# A nanobody against the RsbRD N-terminal domain

An aspartate flanked by leucines sits on a helix of the target, a bacterial RsbT co-antagonist protein RsbRD N-terminal domain-containing protein. It puts a negative charge right beside the hydrophobic surface that the nanobody covered. All structures and binding effects here are computed estimates, untested by experiment.

Target: MTGAGVGSAQLTGALAARKDAIVRAWLARTLETYPEGTARFLDKERDPFRNPVGQGLKEALPALFDELLGAMDPGRLAPLLDGIVRIRAVQDFSPSQAVAFVFLLKQVIRHELRRPPHPALSPSGGEDEGEGAMDLGALDGRIDEMALLAFDLFMRCREQMFTIKADEARRRTSLLERMQERS

Starting nanobody: QVQLQESGGGLVQAGGSLRLSCAASGRTSSGSIMGWFRQAPGKEREFVAAIIGDGLLTYDADSVKGRFAISRDNAKNTVYLQMNSLKPEDTAVYYCAAGRSFLGPQRPSGYAYWGQGTQVTVSS

Structure prediction before any mutation:
């Protein structure tokens, strides 16, 4: 099945049928954006109490994938993306590193679509669509929208952190100036 | 399929405050993005503010930043615009809008549903 010929109903159906494989691969690629030791812990520790961050990723990515195939509701997308990028905003991630996991989904989807489908899900002979449904180009646009929303969420958190640090620096400078005036 | 009704406009002295409300009725299939726009006589419709979800992200036009605040009560399906430190330049018809896509919350084309508008007049 090629991206150029896949119809909207066929593409959505093919992706939905492969959701578990796609989300598992997407999670694996997302974990690779962390340092190796952290990635291993987030992947292997299955106790939600001991690994709430890993569990959060395992919950958010399937929900984000459902929105990709569905309504793309910003009100549902934003909290899911925020849960991921707020953690990265307080770490040493650059903006691009923090949101790159969203773009990895393009590669993951293309890799999975190259795999032989289950026989009951084999593509029909029809490659043309006229129903206004999603194709790979439209899917890429949705992923881009997700990435832009994640970027805004990341930057809002980073801006809040910068404001706090600037206020602290001003207070420390003012205190030091007053202490020097006493001497 | 969504009807939007603005209220709370009126005449106010410069430096004063007003709070606009936008009540949504009907069913909306897309409506997590709500925005306020304004149009003064002889000018193009101008972005004022937008809100996503229950306020996780908000956007303000530079001209109103620090003076206006958008908020939302999802239980009442109502969006508010608190306008403080009003200036004569804020005089306009204010429109509420509901959108379907994050891309372009500052542009009218990102919004599928619009209210009829409410007049705000700021006297010197």

Numbering is sequential along each chain. The nanobody's CDR1 lay against the target's Asp73 and Pro74, CDR2 reached from Pro74 to Arg156, and CDR3 covered Glu145 to Asp152. Each variant was compared with its parent sequence, the best design up to that point.

## Gly53Arg/Tyr59Ile/Leu103Glu

In CDR2, Gly53 grazed the target's Gly75 and Tyr59 hydrogen-bonded to its Asp152; in CDR3, Leu103 rested on its Glu145. Together the changes were predicted to strongly disfavor binding. No reliable pose emerged, perhaps because a hydrogen bond was removed and an acid placed beside Glu145.

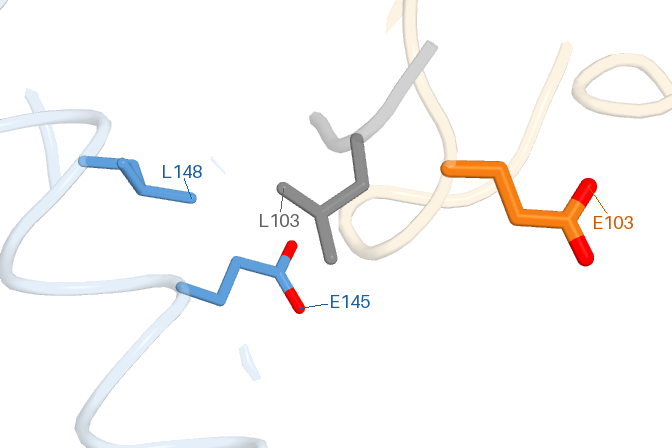
Leu103Glu overlaid on the parent's pose near Glu145 and Leu148, with the old side chain gray, the new one orange and target residues blue. The close-ups each come from a single predicted structure, whose polar contacts are dashed; the text counts only contacts that most of the models share.

## Gly53Ala/Pro105Arg

Gly53 skimmed the target's Gly75, while Pro105 in CDR3 had no consistent contact. When this pair was modeled, the complex was greatly stabilized, and the variant became the parent sequence. Ala53 still only brushed Gly75, but Arg105 formed a salt bridge with the target's Asp152. That charge pairing is the likelier cause, though neither change was tried alone.

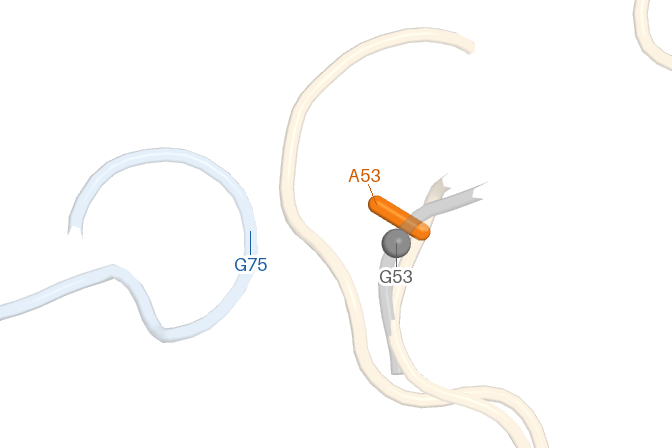
Gly53Ala beside the target's Gly75.

## Ile33Tyr/Leu56Arg/Phe102Met

Ile33 lay on the target's Pro74, and Leu56 on its Ala78, Asp82 and Leu153. Phe102 covered its Glu145, Leu148 and Leu149, with a backbone hydrogen bond to Glu145. This variant was expected to bind far less tightly than its parent. The new residues kept those contacts, and Arg56 even paired with Asp82, although the binder's Ile52 left Pro74. The contacts do not explain so large a drop.

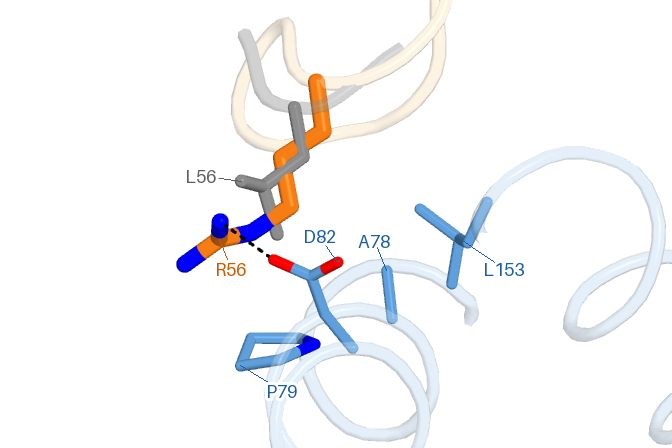
Leu56Arg among the target's Ala78, Pro79, Asp82 and Leu153.

## Ala53Gly/Ser101Arg/Phe102Arg

Ala53 and Ser101 lightly touched the target's Gly75 and Glu145, respectively, and Phe102 covered its Leu148 and Leu149. In silico, this looked like a major downgrade. The model found no convincing pose, plausibly because arginine is a poor substitute for an aromatic ring against leucines.

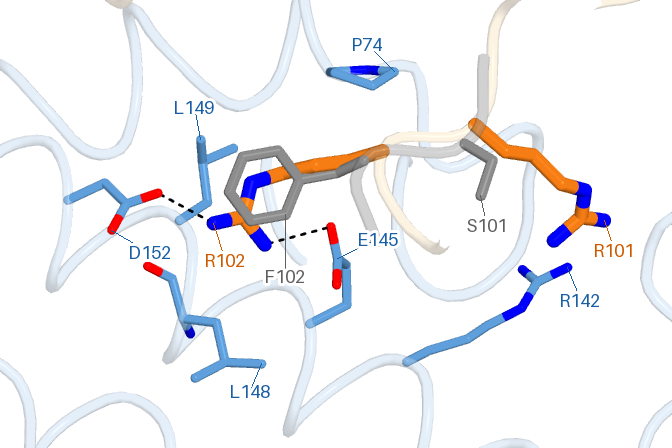
Ser101Arg and Phe102Arg near the target's Arg142, Glu145, Leu148 and Leu149.

## Leu56Phe/Leu57Glu/Phe102Trp

Leu56 and Leu57 shared the target's Leu153, Leu57 also met its Asp152, and Phe102 lay on its Leu148 and Leu149. The predicted effect on affinity was severely detrimental, and the pose was uncertain. Glu57 would face a like charge in Asp152, and the larger rings may have fitted poorly.

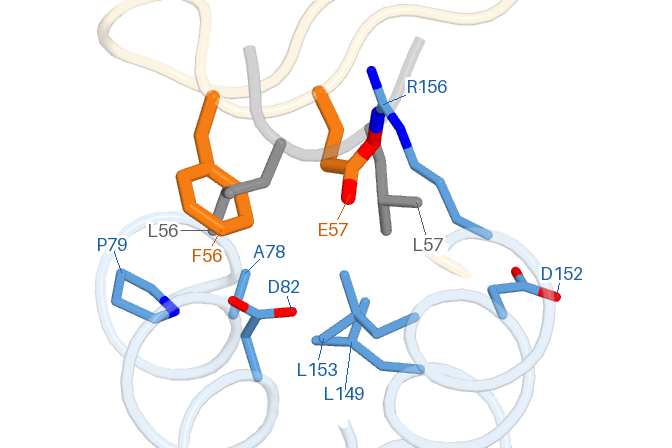
Leu56Phe and Leu57Glu near the target's Asp82, Asp152, Leu153 and Arg156.

## Leu56Trp/Thr58Arg

Leu56 contacted the target's Ala78, Asp82 and Leu153, while Thr58 just reached its Arg156. These CDR2 changes disfavored binding in the model. Trp56 added Pro79, and the Arg58 backbone hydrogen-bonded to Arg156, but the binder's Leu57 came off Asp152 and CDR1's hydrogen bonds rearranged. The added bulk may have shifted the loops.

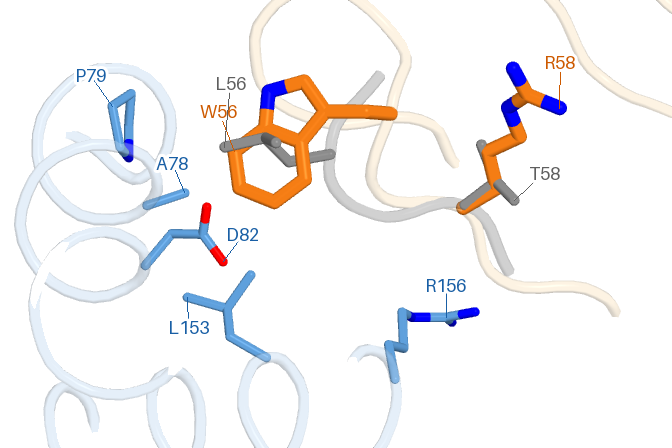
Leu56Trp and Thr58Arg with the target's Ala78, Pro79, Leu153 and Arg156.

## Leu57Ala/Tyr59Phe

Both old residues met the target's Asp152, Leu57 by packing and Tyr59 by a hydrogen bond; Leu57 also touched its Leu153. The modeled complex was badly destabilized, with no dependable pose. Shortening one side chain and removing the other's hydroxyl probably weakened the same patch twice.

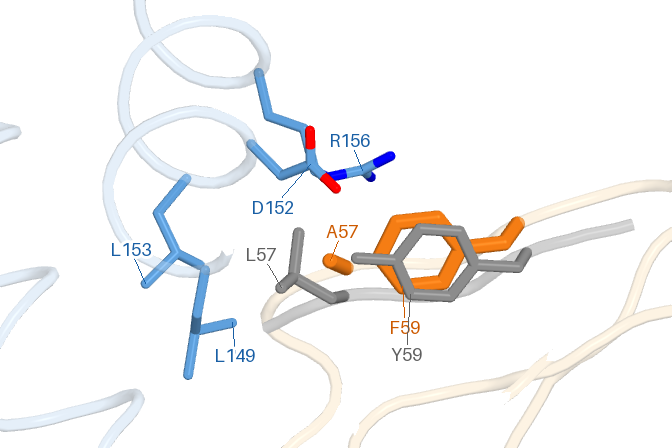
Leu57Ala and Tyr59Phe facing the target's Asp152, Leu153 and Arg156.

## Ser32Ala/Ile33Val

In CDR1, Ser32 brushed the target's Asp73 and Ile33 sat on its Pro74. The variant was predicted to bind about as well as the parent sequence, which was retained. Both contacts persisted, although the binder's Phe102 lost its backbone bond to Glu145. Valine seemed large enough to cover the proline.

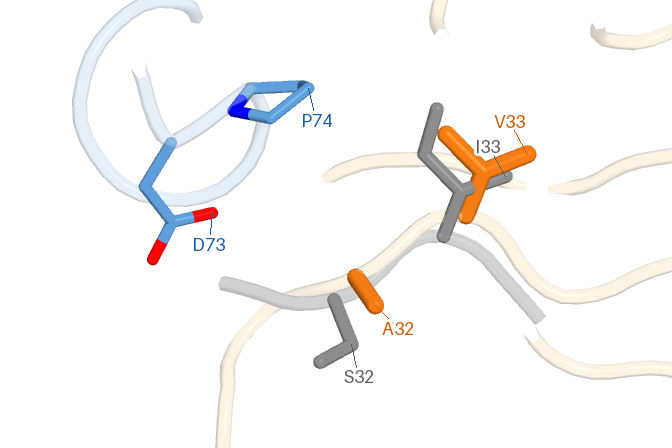
Ser32Ala and Ile33Val beside the target's Asp73 and Pro74.

## Leu56Tyr/Tyr59Trp

Leu56 leaned on the target's Ala78, Asp82 and Leu153, and Tyr59 bonded to its Asp152. Computationally, the pair looked like a downgrade. Tyr56 added Pro79 and Trp59 kept a hydrogen bond to Asp152, but the binder's Phe102 lost its bond to Glu145. The preceding variant tolerated that loss, so the cause was unclear.

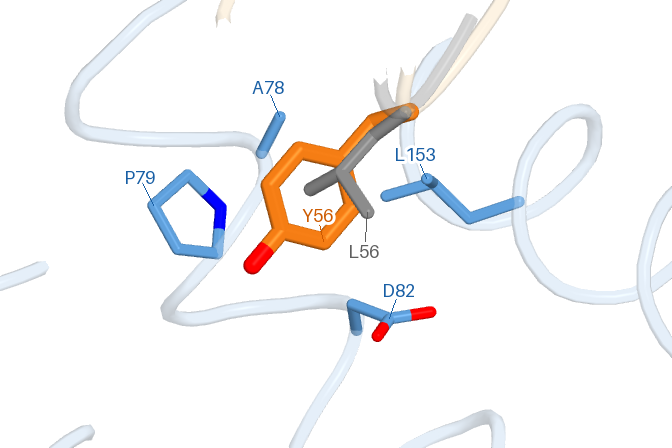
Leu56Tyr against the target's Ala78, Pro79, Asp82 and Leu153.

## Ser32Thr/Leu57Pro

Ser32 lay at the edge of the target's Asp73, and Leu57 against its Asp152 and Leu153. The expected effect on affinity was very detrimental, and no clear pose formed. Proline would give up leucine's reach and constrain the CDR2 backbone, making it the stronger suspect.

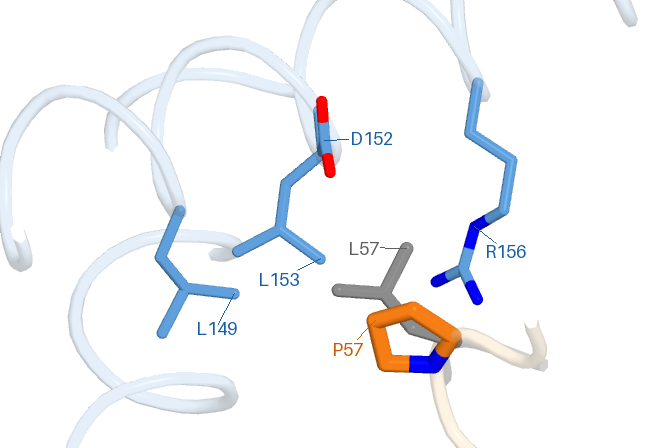
Leu57Pro near the target's Leu149, Asp152, Leu153 and Arg156.

## Ile52Leu/Tyr59Phe

Ile52 rested on the target's Pro74, and Tyr59 hydrogen-bonded to its Asp152. These changes were computed to disfavor binding. Leu52 stayed on Pro74, whereas Phe59 hardly reached Asp152, which suggests that the hydroxyl mattered. Since a pose survived here, Leu57Ala probably contributed to the earlier, larger loss with Tyr59Phe.

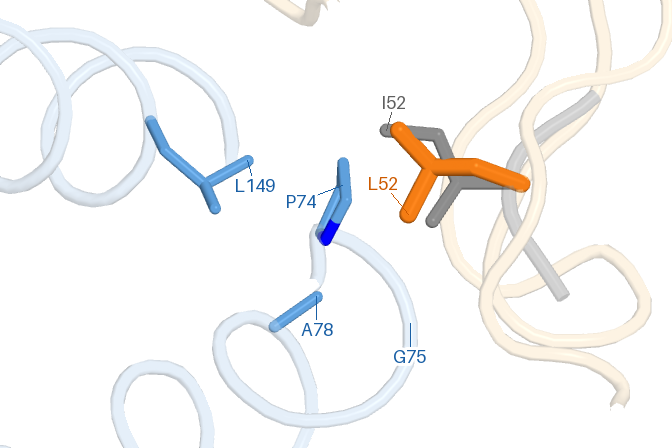
Ile52Leu near the target's Pro74, Gly75, Ala78 and Leu149.

## Leu56Pro/Tyr59Trp/Ser101Asn

Leu56 covered the target's Ala78, Asp82 and Leu153, Tyr59 bonded to its Asp152, and Ser101 grazed its Glu145. Modeling these changes destabilized the complex. Trp59 kept the hydrogen bond, but Pro56 only skimmed the target's Arg86 and Arg156, Asn101 made no lasting contact, and Phe102 lost its bond to Glu145. The missing leucine packing was a plausible cause.

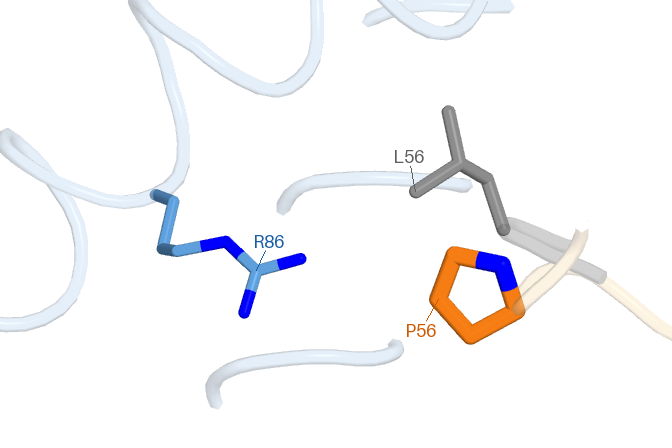
Leu56Pro near the target's Arg86, with the parent overlaid on the new pose.

## Leu57Tyr/Ser101His/Arg105His

Leu57 touched the target's Asp152 and Leu153, Ser101 brushed its Glu145, and Arg105 paired with Asp152. The variant was expected to bind much more weakly than its parent, and it had no trustworthy pose. Histidine, shorter and mostly neutral, would hardly preserve the salt bridge, and Tyr57 may have crowded the helix.

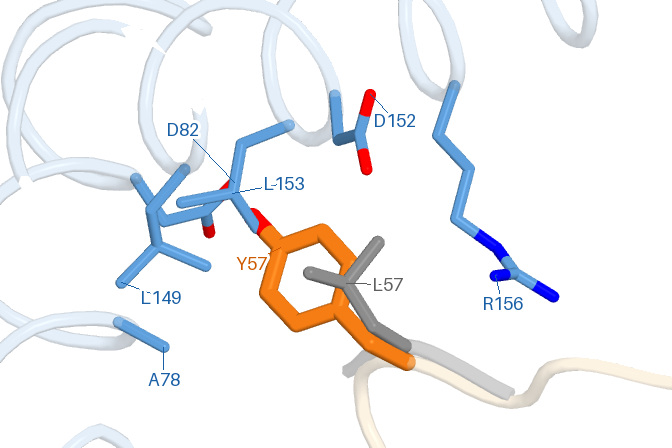
Leu57Tyr overlaid on the parent's pose near the target's Asp152, Leu153 and Arg156.

## Ile33Val/Asp54Asn/Arg100Lys

Ile33 sat on the target's Pro74, Asp54 had no regular partner, and Arg100 in CDR3 formed a salt bridge with the target's Asp73. In silico this was an upgrade, and it became the parent sequence. Val33 stayed on Pro74, Asn54 remained free, and Lys100 kept the bridge while also packing against Asp73. The binder's Ser32 gained a hydrogen bond to Asp73, while Gly31 and Phe102 lost their backbone bonds. A closer fit at Asp73, or less negative charge near an acidic site, may have helped.

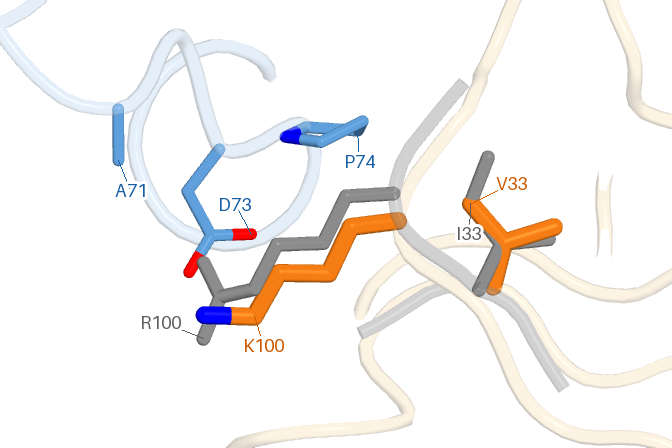
Arg100Lys and Ile33Val beside the target's Ala71, Asp73 and Pro74.

## Ser101Arg/Arg107Lys

Neither CDR3 residue held a steady contact in the new parent. The predicted effect on affinity was beneficial, and both changes were carried forward. Lys107 stayed clear, while Arg101 lay on the target's Met72 and paired with its Glu145, despite the like charge of its Arg142 nearby. The binder's Phe102 regained its backbone bond and Ser32 engaged Pro74 and Gly75, though Leu56 left Asp82. Arg101 probably drove the gain, suggesting that its earlier poor showing came from the accompanying changes.

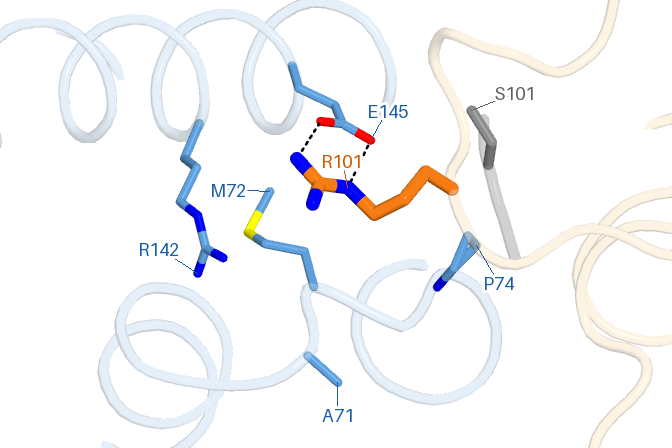
Ser101Arg among the target's Met72, Arg142 and Glu145.

## Ile52Ser/Ala53Ser/Leu103Phe

Ile52 and Ala53 lightly touched the target around Pro74, while Leu103 met its Glu145 through packing and a backbone hydrogen bond. The changes were predicted to disfavor binding heavily, leaving no credible pose. The serines may have been too polar for this surface, or Phe103 too bulky.

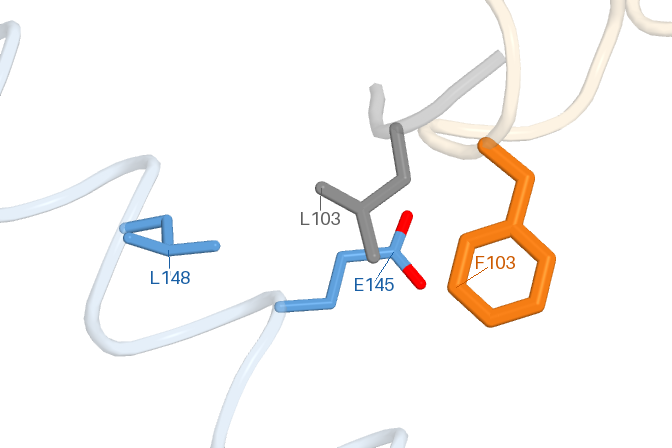
Leu103Phe overlaid on the parent's pose beside the target's Glu145 and Leu148.

## Leu57Val/Thr58Ile/Phe102Tyr

Leu57 spanned the target's Asp152, Leu153 and Arg156, the Thr58 backbone bonded to Arg156, and Phe102 covered Glu145, Leu148 and Leu149. Once modeled, the complex was sharply destabilized. Val57 and Ile58 lost contact. Tyr102 left Leu148, reached Pro74 and hydrogen-bonded to Asp152, from which the binder's Tyr59 withdrew. Valine may have been too short, and the new hydroxyl may have competed with Tyr59.

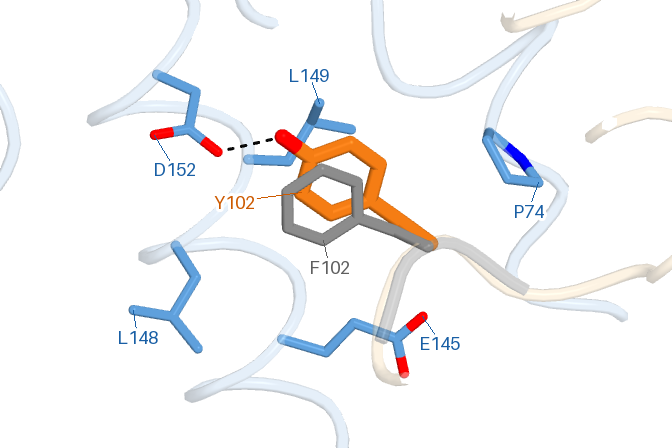
Phe102Tyr among the target's Pro74, Glu145, Leu149 and Asp152.

## The final design

The best design carried Ile33Val/Gly53Ala/Asp54Asn/Arg100Lys/Ser101Arg/Pro105Arg/Arg107Lys. It was predicted to bind far better than the start, with a confidently modeled interface.

Final nanobody: QVQLQESGGGLVQAGGSLRLSCAASGRTSSGSVMGWFRQAPGKEREFVAAIIANGLLTYDADSVKGRFAISRDNAKNTVYLQMNSLKPEDTAVYYCAAGKRFLGRQKPSGYAYWGQGTQVTVSS

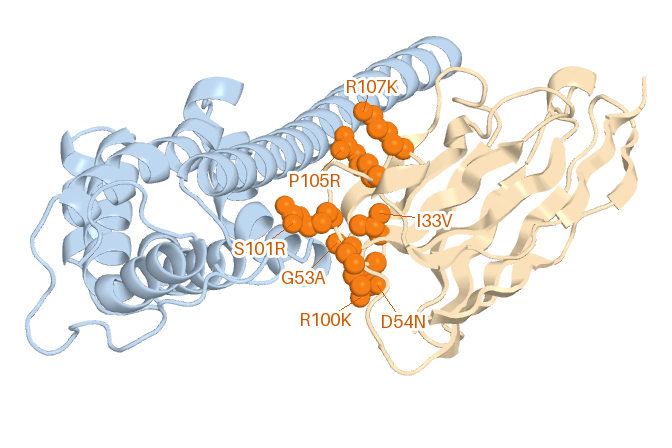
The final complex, with the target pale blue, the binder pale orange and the changed side chains as orange spheres.

## What this target wants

The predictions favored hydrophobic packing bordered by partners for the target's acids. The binder's Phe102 covered the target's Leu148 and Leu149, Leu57 its Leu153, Leu56 its Ala78 and Pro79, and a compact Val33 its Pro74. Arginines at binder positions 101 and 105 paired with Glu145 and Asp152. Tyr59 supplied a hydrogen bond to Asp152 and Ser32 to Asp73, while the backbones of Phe102 and Leu103 held Glu145.

The models argued against acids facing Glu145 or Asp152, against removing the donor at binder position 59, and against proline or extra bulk at 56 and 57. Every variant that replaced Leu57, Phe102 or Leu103 fared far worse in the predictions, though always alongside other changes. Positive charge looked most useful where it reached an acid without displacing a hydrophobic contact.